Substitutions in a nanobody against a DUF7683 domain-containing protein from Chitinophagaceae

Target sequence: MGSKNLLDKLERVERTINIYRLSDDELIDEVNIDSISFESLTKIVPPPAEDPLLYDGYRLNAEQLKELNSQVDNKIDLRFDLFYYILVCGGVYNW

Starting nanobody, numbered sequentially along the chain: QVQLVESGGGLVQAGGSLRLSCAASGFTLSKYPVWWYRQAPGKEREWVAAIYHDGSRTWYADSVKGRFTISRDNAKNTVYLQMNSLKPEDTAVYYCNVKVPLRGGNTEDYWGQGTQVTVSA

Predicted starting complex, target first:
Amino acid sequence: MGSKNLLDKLERVERTINIYRLSDDELIDEVNIDSISFESLTKIVPPPAEDPLLYDGYRLNAEQLKELNSQVDNKIDLRFDLFYYILVCGGVYNW
Amino acid sequence: QVQLVESGGGLVQAGGSLRLSCAASGFTLSKYPVWWYRQAPGKEREWVAAIYHDGSRTWYADSVKGRFTISRDNAKNTVYLQMNSLKPEDTAVYYCNVKVPLRGGNTEDYWGQGTQVTVSA
């Protein structure tokens, strides 16, 4: 019988910078960056051909993070000696 | 029910052409980029081409550039792969694919059943 699926229920995406501790990979924080337009985001994090909408996770370098920080009100504390940062996409679904 | 159905495969001589279709039902395909992949016997599935949700951008693997063209007709809820100048190494099952984002940077893939393309020398 018809299975539930997500394709007919996806309403929008939300994007965050997820902050992980280097020593044990624990997720420390999620900082919402939806205030940055997708167009601006793709200039900072160019999408590969296999993921044109940046749905996968992407580890960010210092230059990318500094540029993202220049565009958000909620500044991300950059401690590369302690943390790594991943651009993450999550789906918002209309059940 | 949500479904992707590939069609248009077949047997063709080298140098020939085929047009594959990927028809979606149960959801609006124009919300999503679409990928074509192929898998030859004994090999890993490989990416072939992609098209943006509105058709404004296309991407191709190096092995097919200049020979294959991906397009979409959103009114028909369908994506196409026009394959010209076919070579025996293009022989494979061709799949269309749509992805949705989950949480934490994960995605869920939706695949069609595949359509066989066989290119004889």
């Amino acid at each position: 019988m018809g299975s539930k699926n997500l394709l007919d229920k996806l309403e929008r995406v939300e994007r965050t910078i997820n902050i992980y501790r280097l020593s044990d990979d624990e997720l420390i924080d999620e900082v919402n960056i939806d205030s940055i337009s997708f167009e601006s985001l793709t200039k900072i994090v160019p999408p590969p051909a296999e993921d044109p909408l940046l749905y996968d996770g992407y580890r960010l370098n210092a230059e990318q993070l500094k540029e993202l920080n220049s565009q958000v009100d909620n500044k991300i504390d950059l401690r590369f000696d302690l943390f790594y940062y991943i651009l993450v996409c999550g789906g918002v679904y209309n059940w | 029910q949500v479904q992707l159905v590939e069609s248009g495969g077949g047997l063709v001589q080298a140098g020939g052409s085929l047009r594959l279709s990927c028809a979606a039902s149960g959801f609006t395909l124009s919300k999503y980029p679409v990928w074509w992949y192929r898998q030859a016997p004994g090999k890993e599935r490989e990416w072939v081409a992609a098209i943006y949700h509105d058709g404004s951008r296309t991407w191709y693997a190096d092995s097919v550039k200049g020979r294959f063209t991906i397009s979409r007709d959103n009114a028909k809820n369908t994506v196409y792969l026009q394959m010209n100048s076919l070579k025996p190494e293009d022989t494979a099952v061709y799949y269309c694919n749509v992805k949705v984002p989950l949480r934490g940077g994960n995605t869920e893939d939706y695949w069609g059943q595949g359509t066989q393309v066989t290119v004889s020398a």

All structures and binding effects described here were predicted by computation, and none was measured.

1. The first mutant combined Y52F and P101M in the starting design, the initial reference. Binder Tyr52 (CDR2) had rested on target Pro52 and Leu53. Binder Pro101 (CDR3) had lain against target Leu10, Tyr55 and Cys89 through Gly91, its backbone hydrogen-bonding to Gly91 and Tyr93. The pair was predicted to lower affinity sharply. No reliable pose emerged, so the cause could not be traced.

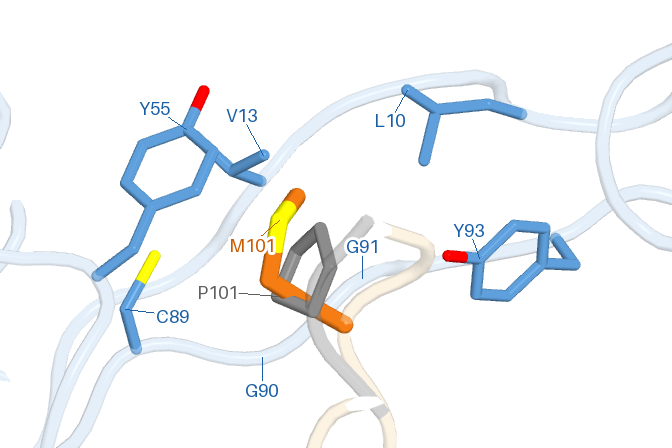
P101M near target Tyr55, Gly91 and Tyr93, with the old side chain gray, the new one orange and target residues blue. In every panel, a dashed line is a polar contact in that particular model; the text follows the consensus of the predictions, so the two can differ.

2. P33A and W59F altered binder Pro33 (CDR1), which had touched target Pro52 and Leu53, and Trp59 (CDR2), which had touched target Ala49 and Pro52. The mutant outperformed the reference in predicted binding and replaced it. Ala33 only grazed the target, Phe59 met target Phe38 and Leu53, and the backbones of binder Gly26 and Thr28 hydrogen-bonded to target Asn5 and Asp8. The smaller side chains may have let the nanobody settle differently.

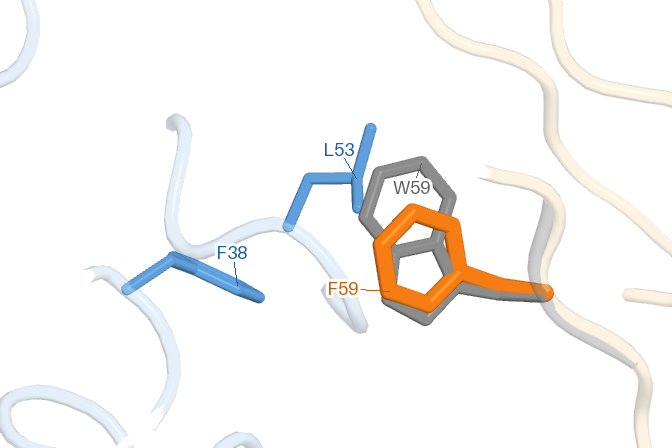
W59F beside target Phe38 and Leu53, with the old binder laid onto the new pose.

3. F27Q and F59L removed two aromatic rings: binder Phe27 (CDR1) had contacted target Leu7, and Phe59 target Phe38 and Leu53. Swapped into the reference, they severely impaired predicted binding. The mutant had no dependable pose, perhaps because two separate hydrophobic contacts were weakened at once.

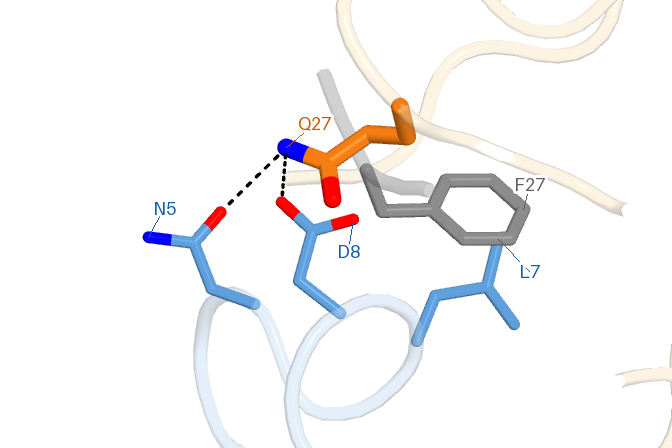
F27Q near target Asn5, Leu7 and Asp8.

4. P101M was next paired with T107V in CDR3. Binder Pro101 had lain on target Gly90 and Gly91, and Thr107 on target Tyr55. The computed outcome was a binder likely looser than the reference. Met101 reached target Val13, Tyr55 and Cys89 but left Gly91, Val107 hardly met Tyr55, and the hydrogen bonds to target Asn5 and Asp8 disappeared. The longer side chain may have fitted the glycine surface less well, though the valine could also have been responsible.

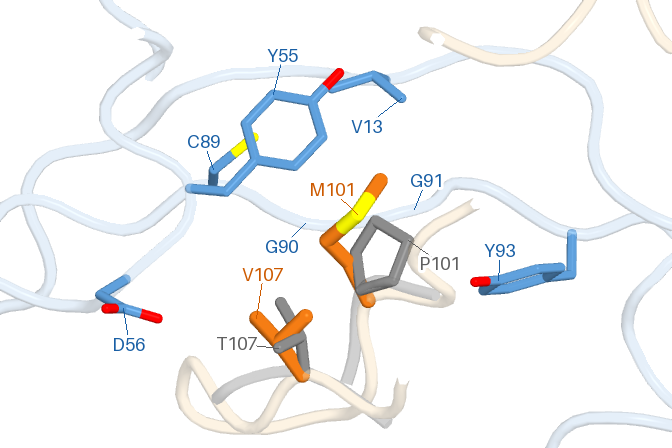
P101M and T107V among target Val13, Tyr55, Cys89 and Gly90.

5. K31G removed the side chain of binder Lys31 (CDR1), which had leaned on target Leu10. This amounted to a large downgrade in predicted binding. Gly31 scarcely reached Leu10, and binder Thr107 lost target Tyr55. Lysine's long aliphatic stem probably supplied useful packing, and glycine may also have loosened the loop.

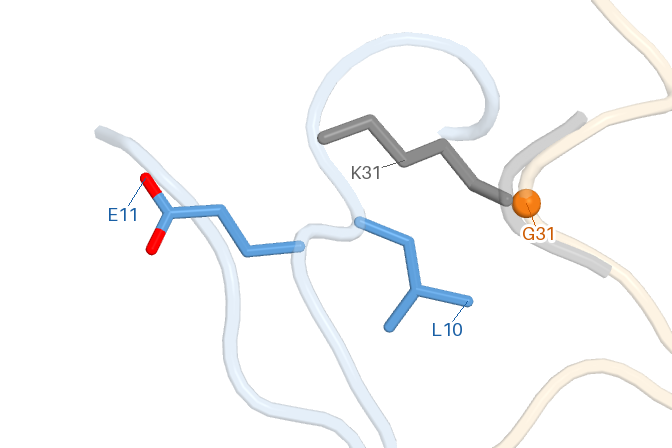
K31G beside target Leu10 and Glu11.

6. Y32H and V100A changed binder Tyr32 (CDR1), which had contacted target Leu7 and Leu10 and hydrogen-bonded to the Leu7 backbone, and Val100 (CDR3), which had also touched Leu7. The pair was predicted to enhance affinity and was carried forward. His32 kept the tyrosine's contacts, Ala100 met target Leu6, and binder Pro101 regained target Tyr55 and Cys89. Less bulk around the leucines plausibly let CDR3 seat more closely, but neither substitution was tested alone.

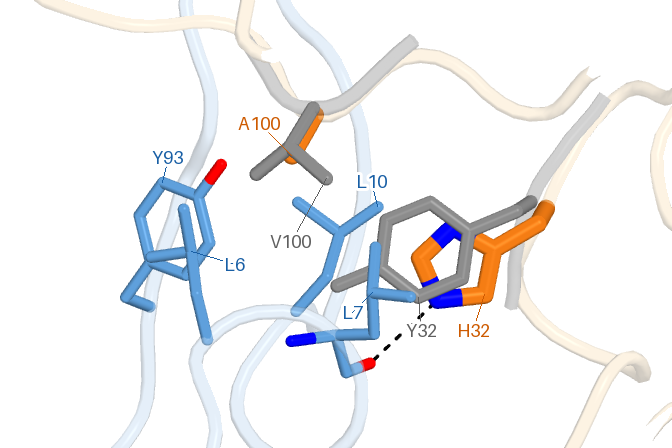
Y32H and V100A around target Leu6, Leu7 and Leu10.

7. K31Y replaced binder Lys31, which by then formed a salt bridge with target Glu11. In the prediction, the reference remained the better binder. Tyr31 only brushed target Leu10 and Glu11. As with glycine, the substitute apparently offered neither the lysine's charge nor its flexible reach.

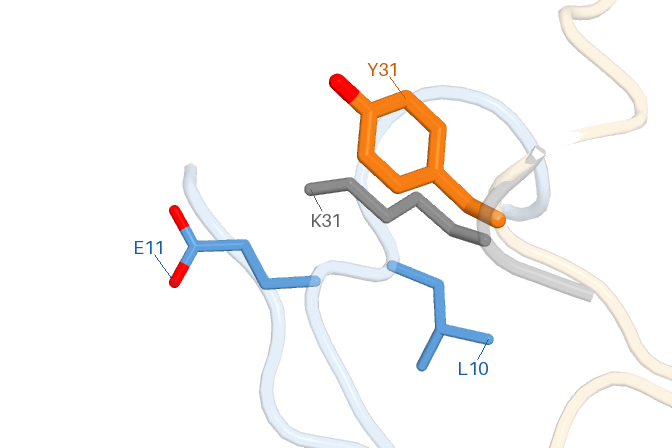
K31Y beside target Leu10 and Glu11.

8. Y110F took the hydroxyl from binder Tyr110 (CDR3), which had sat against target Leu7. It left predicted binding essentially unaltered and was not kept. Phe110 held Leu7 and added target Ser3, while elsewhere binder Arg57 lost its salt bridge to target Glu39. The ring seemed to matter more than the hydroxyl.

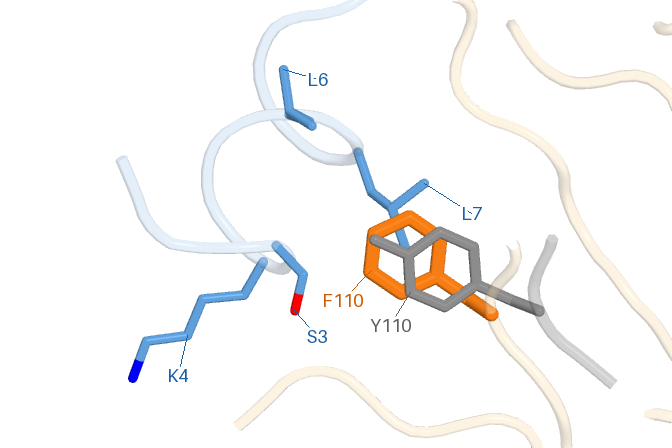
Y110F near target Ser3 and Leu7.

9. F59W restored tryptophan where binder Phe59 had contacted target Phe38 and Leu53. The modelled binder was roughly on par with the reference, which stayed. Trp59 kept both partners and added target Pro52, while the hydrogen bonds to target Asn5 and Asp8 were lost. Either ring appeared to suit this hydrophobic patch, hinting that the earlier gain from P33A and W59F owed more to the alanine.

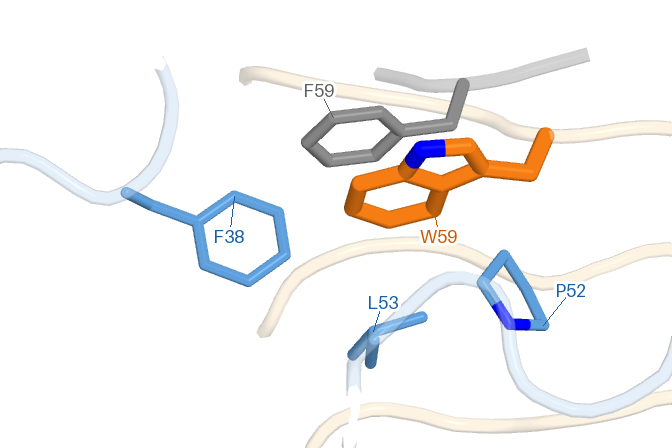
F59W against target Phe38, Pro52 and Leu53.

10. R57I and A100Q altered binder Arg57 (CDR2), salt-bridged to target Glu39, and Ala100, which had touched target Leu6. Together they were a steep step down in predicted binding. Ile57 traded the salt bridge for contact with target Phe38, and Gln100 met target Leu6 and Leu7 and hydrogen-bonded to Tyr93. The lost charge, or a larger polar group among the leucines, could have outweighed these new contacts.

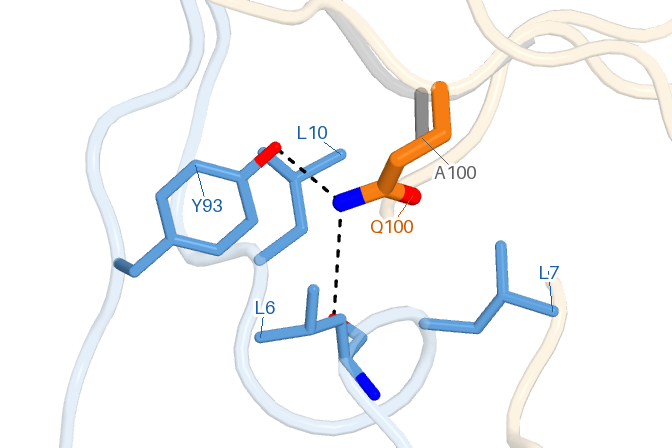
A100Q among target Leu6, Leu7 and Tyr93.

11. T28K and H32Y both fell in CDR1. The backbone of binder Thr28 had hydrogen-bonded to target Asp8, and His32 had engaged target Leu7 and Leu10. The mutant was modelled as strongly affinity-lowering. Lys28 found no lasting partner, Tyr32 reproduced the histidine's contacts, and binder Lys31 lost its salt bridge to target Glu11. A shift in the loop, caused by either substitution, may have been the reason.

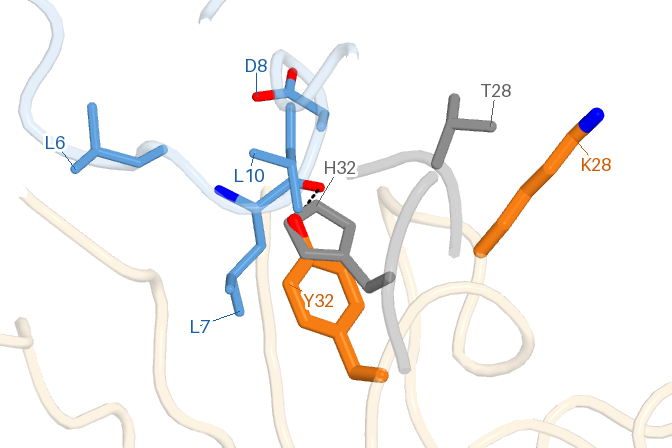
H32Y and T28K near target Leu7, Asp8 and Leu10.

12. G26I and P101S changed binder Gly26 (CDR1), whose backbone had hydrogen-bonded to target Asn5, and Pro101, which had covered target Tyr55 and Cys89 through Gly91. The reference was predicted to be by far the better binder. Ile26 made no stable contact, and Ser101 retained only target Gly90 and the backbone hydrogen bond to Tyr93. Serine probably lacked proline's rigidity and nonpolar surface, and isoleucine may have strained the start of CDR1.

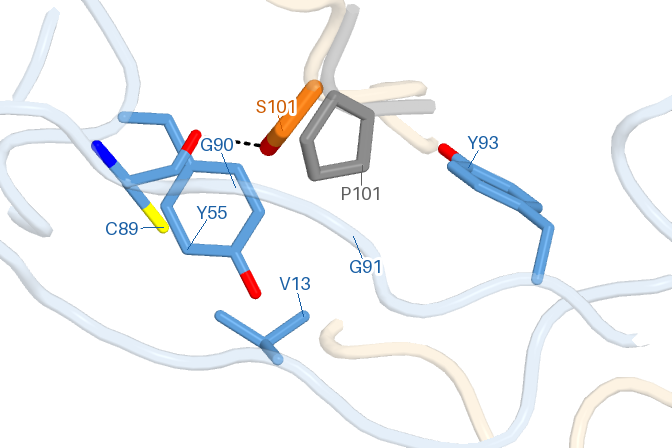
P101S near target Tyr55, Gly90 and Tyr93.

13. A100D and Y110L replaced binder Ala100 and Tyr110, which had touched target Leu6 and Leu7 respectively. Introduced into the reference, they greatly weakened predicted binding. Both new residues contacted Leu7, and Asp100 hydrogen-bonded to target Tyr93, while binder Pro101 lost its own bond to that residue. Placing a charge beside the leucines was probably costly, although losing the aromatic ring may have contributed.

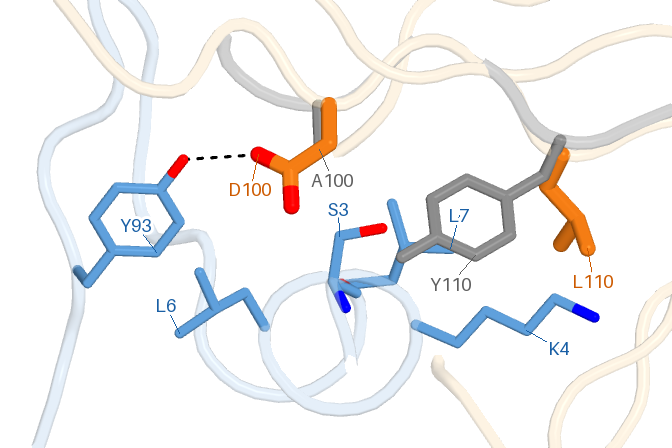
A100D and Y110L near target Leu6, Leu7 and Tyr93.

14. G26L and F27V changed neighbors: binder Gly26, hydrogen-bonded to target Asn5, and Phe27, resting on target Leu7. The prediction pointed to a looser binder than the reference. Val27 still reached Leu7, but Leu26 merely skimmed target Asp8, and the backbone bonds to Asn5 and Asp8 vanished. Added bulk at one position or the missing ring at the next may have reshaped CDR1.

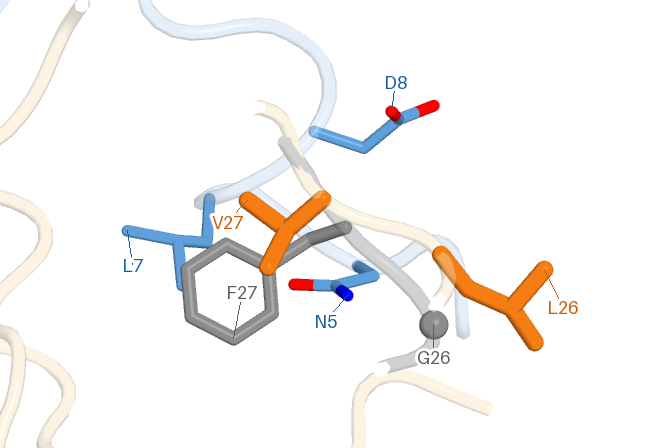
F27V and G26L near target Asn5, Leu7 and Asp8.

15. Y52E put an acid in place of binder Tyr52, which had touched target Leu53. It counted as an upgrade to predicted binding, and the mutant became the reference. Glu52 still contacted Leu53, binder Arg57 packed against target Phe38 instead of Glu39, and binder Phe59 gained target Pro52. The hydrogen bonds to target Asn5 and Asp8 were lost, so they were evidently dispensable. CDR2 may have repacked more favorably, but the contacts did not explain a benefit from the charge.

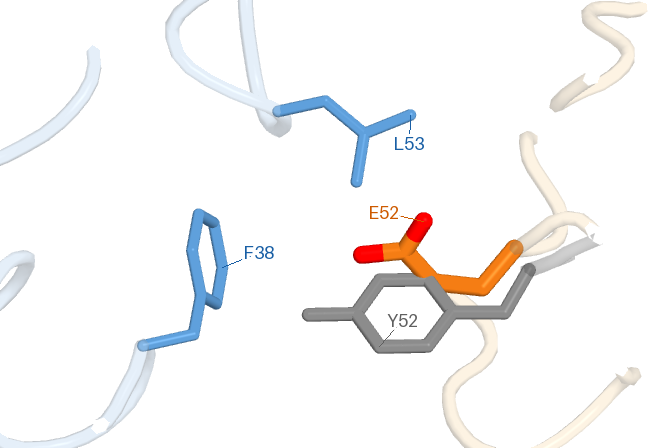
Y52E near target Phe38 and Leu53.

16. E52K and Y110V reversed the charge of binder Glu52, on target Leu53, and shortened Tyr110, on target Leu7. The pair was predicted to reduce affinity drastically, and no trustworthy pose was found. Lysine may have been repelled by nearby binder Arg57, or valine may have covered Leu7 poorly.

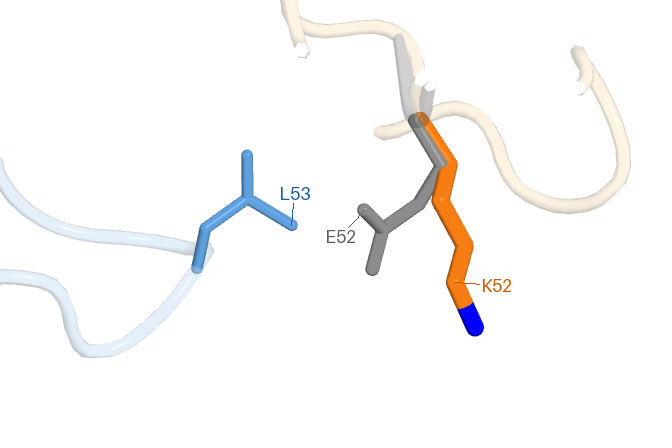
E52K beside target Leu53, with the mutant laid onto the earlier design's pose.

The best design was the mutant from paragraph 15, carrying Y32H, P33A, Y52E, W59F and V100A. It had a confidently modelled interface and was predicted to bind far better than the starting nanobody.

Final sequence: QVQLVESGGGLVQAGGSLRLSCAASGFTLSKHAVWWYRQAPGKEREWVAAIEHDGSRTFYADSVKGRFTISRDNAKNTVYLQMNSLKPEDTAVYYCNVKAPLRGGNTEDYWGQGTQVTVSA

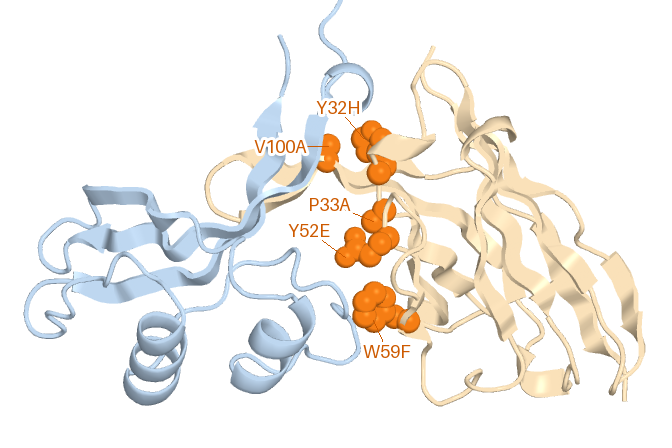
The final complex, with the target pale blue, the binder pale orange and side chains that differ from the start as orange spheres.

The predictions favored covering three largely nonpolar parts of the target. Around target Leu6, Leu7 and Leu10, they favored binder Phe27, His32, a small Ala100 and an aromatic ring at 110, with Lys31 pairing with target Glu11 at the edge. Against target Tyr55 and Cys89 through Gly91, they favored binder Pro101, its backbone bonded to target Tyr93. Over target Phe38, Pro52 and Leu53, they favored phenylalanine or tryptophan at binder position 59, alongside Ala33, Glu52 and Arg57.

The clearest warning was against replacing binder Lys31 with glycine or tyrosine. On weaker evidence, from paired substitutions only, the predictions also disfavored replacing Pro101, enlarging Gly26, putting larger polar or charged residues at 100, lysine at 28 or 52, and non-aromatic residues at 27, 59 or 110.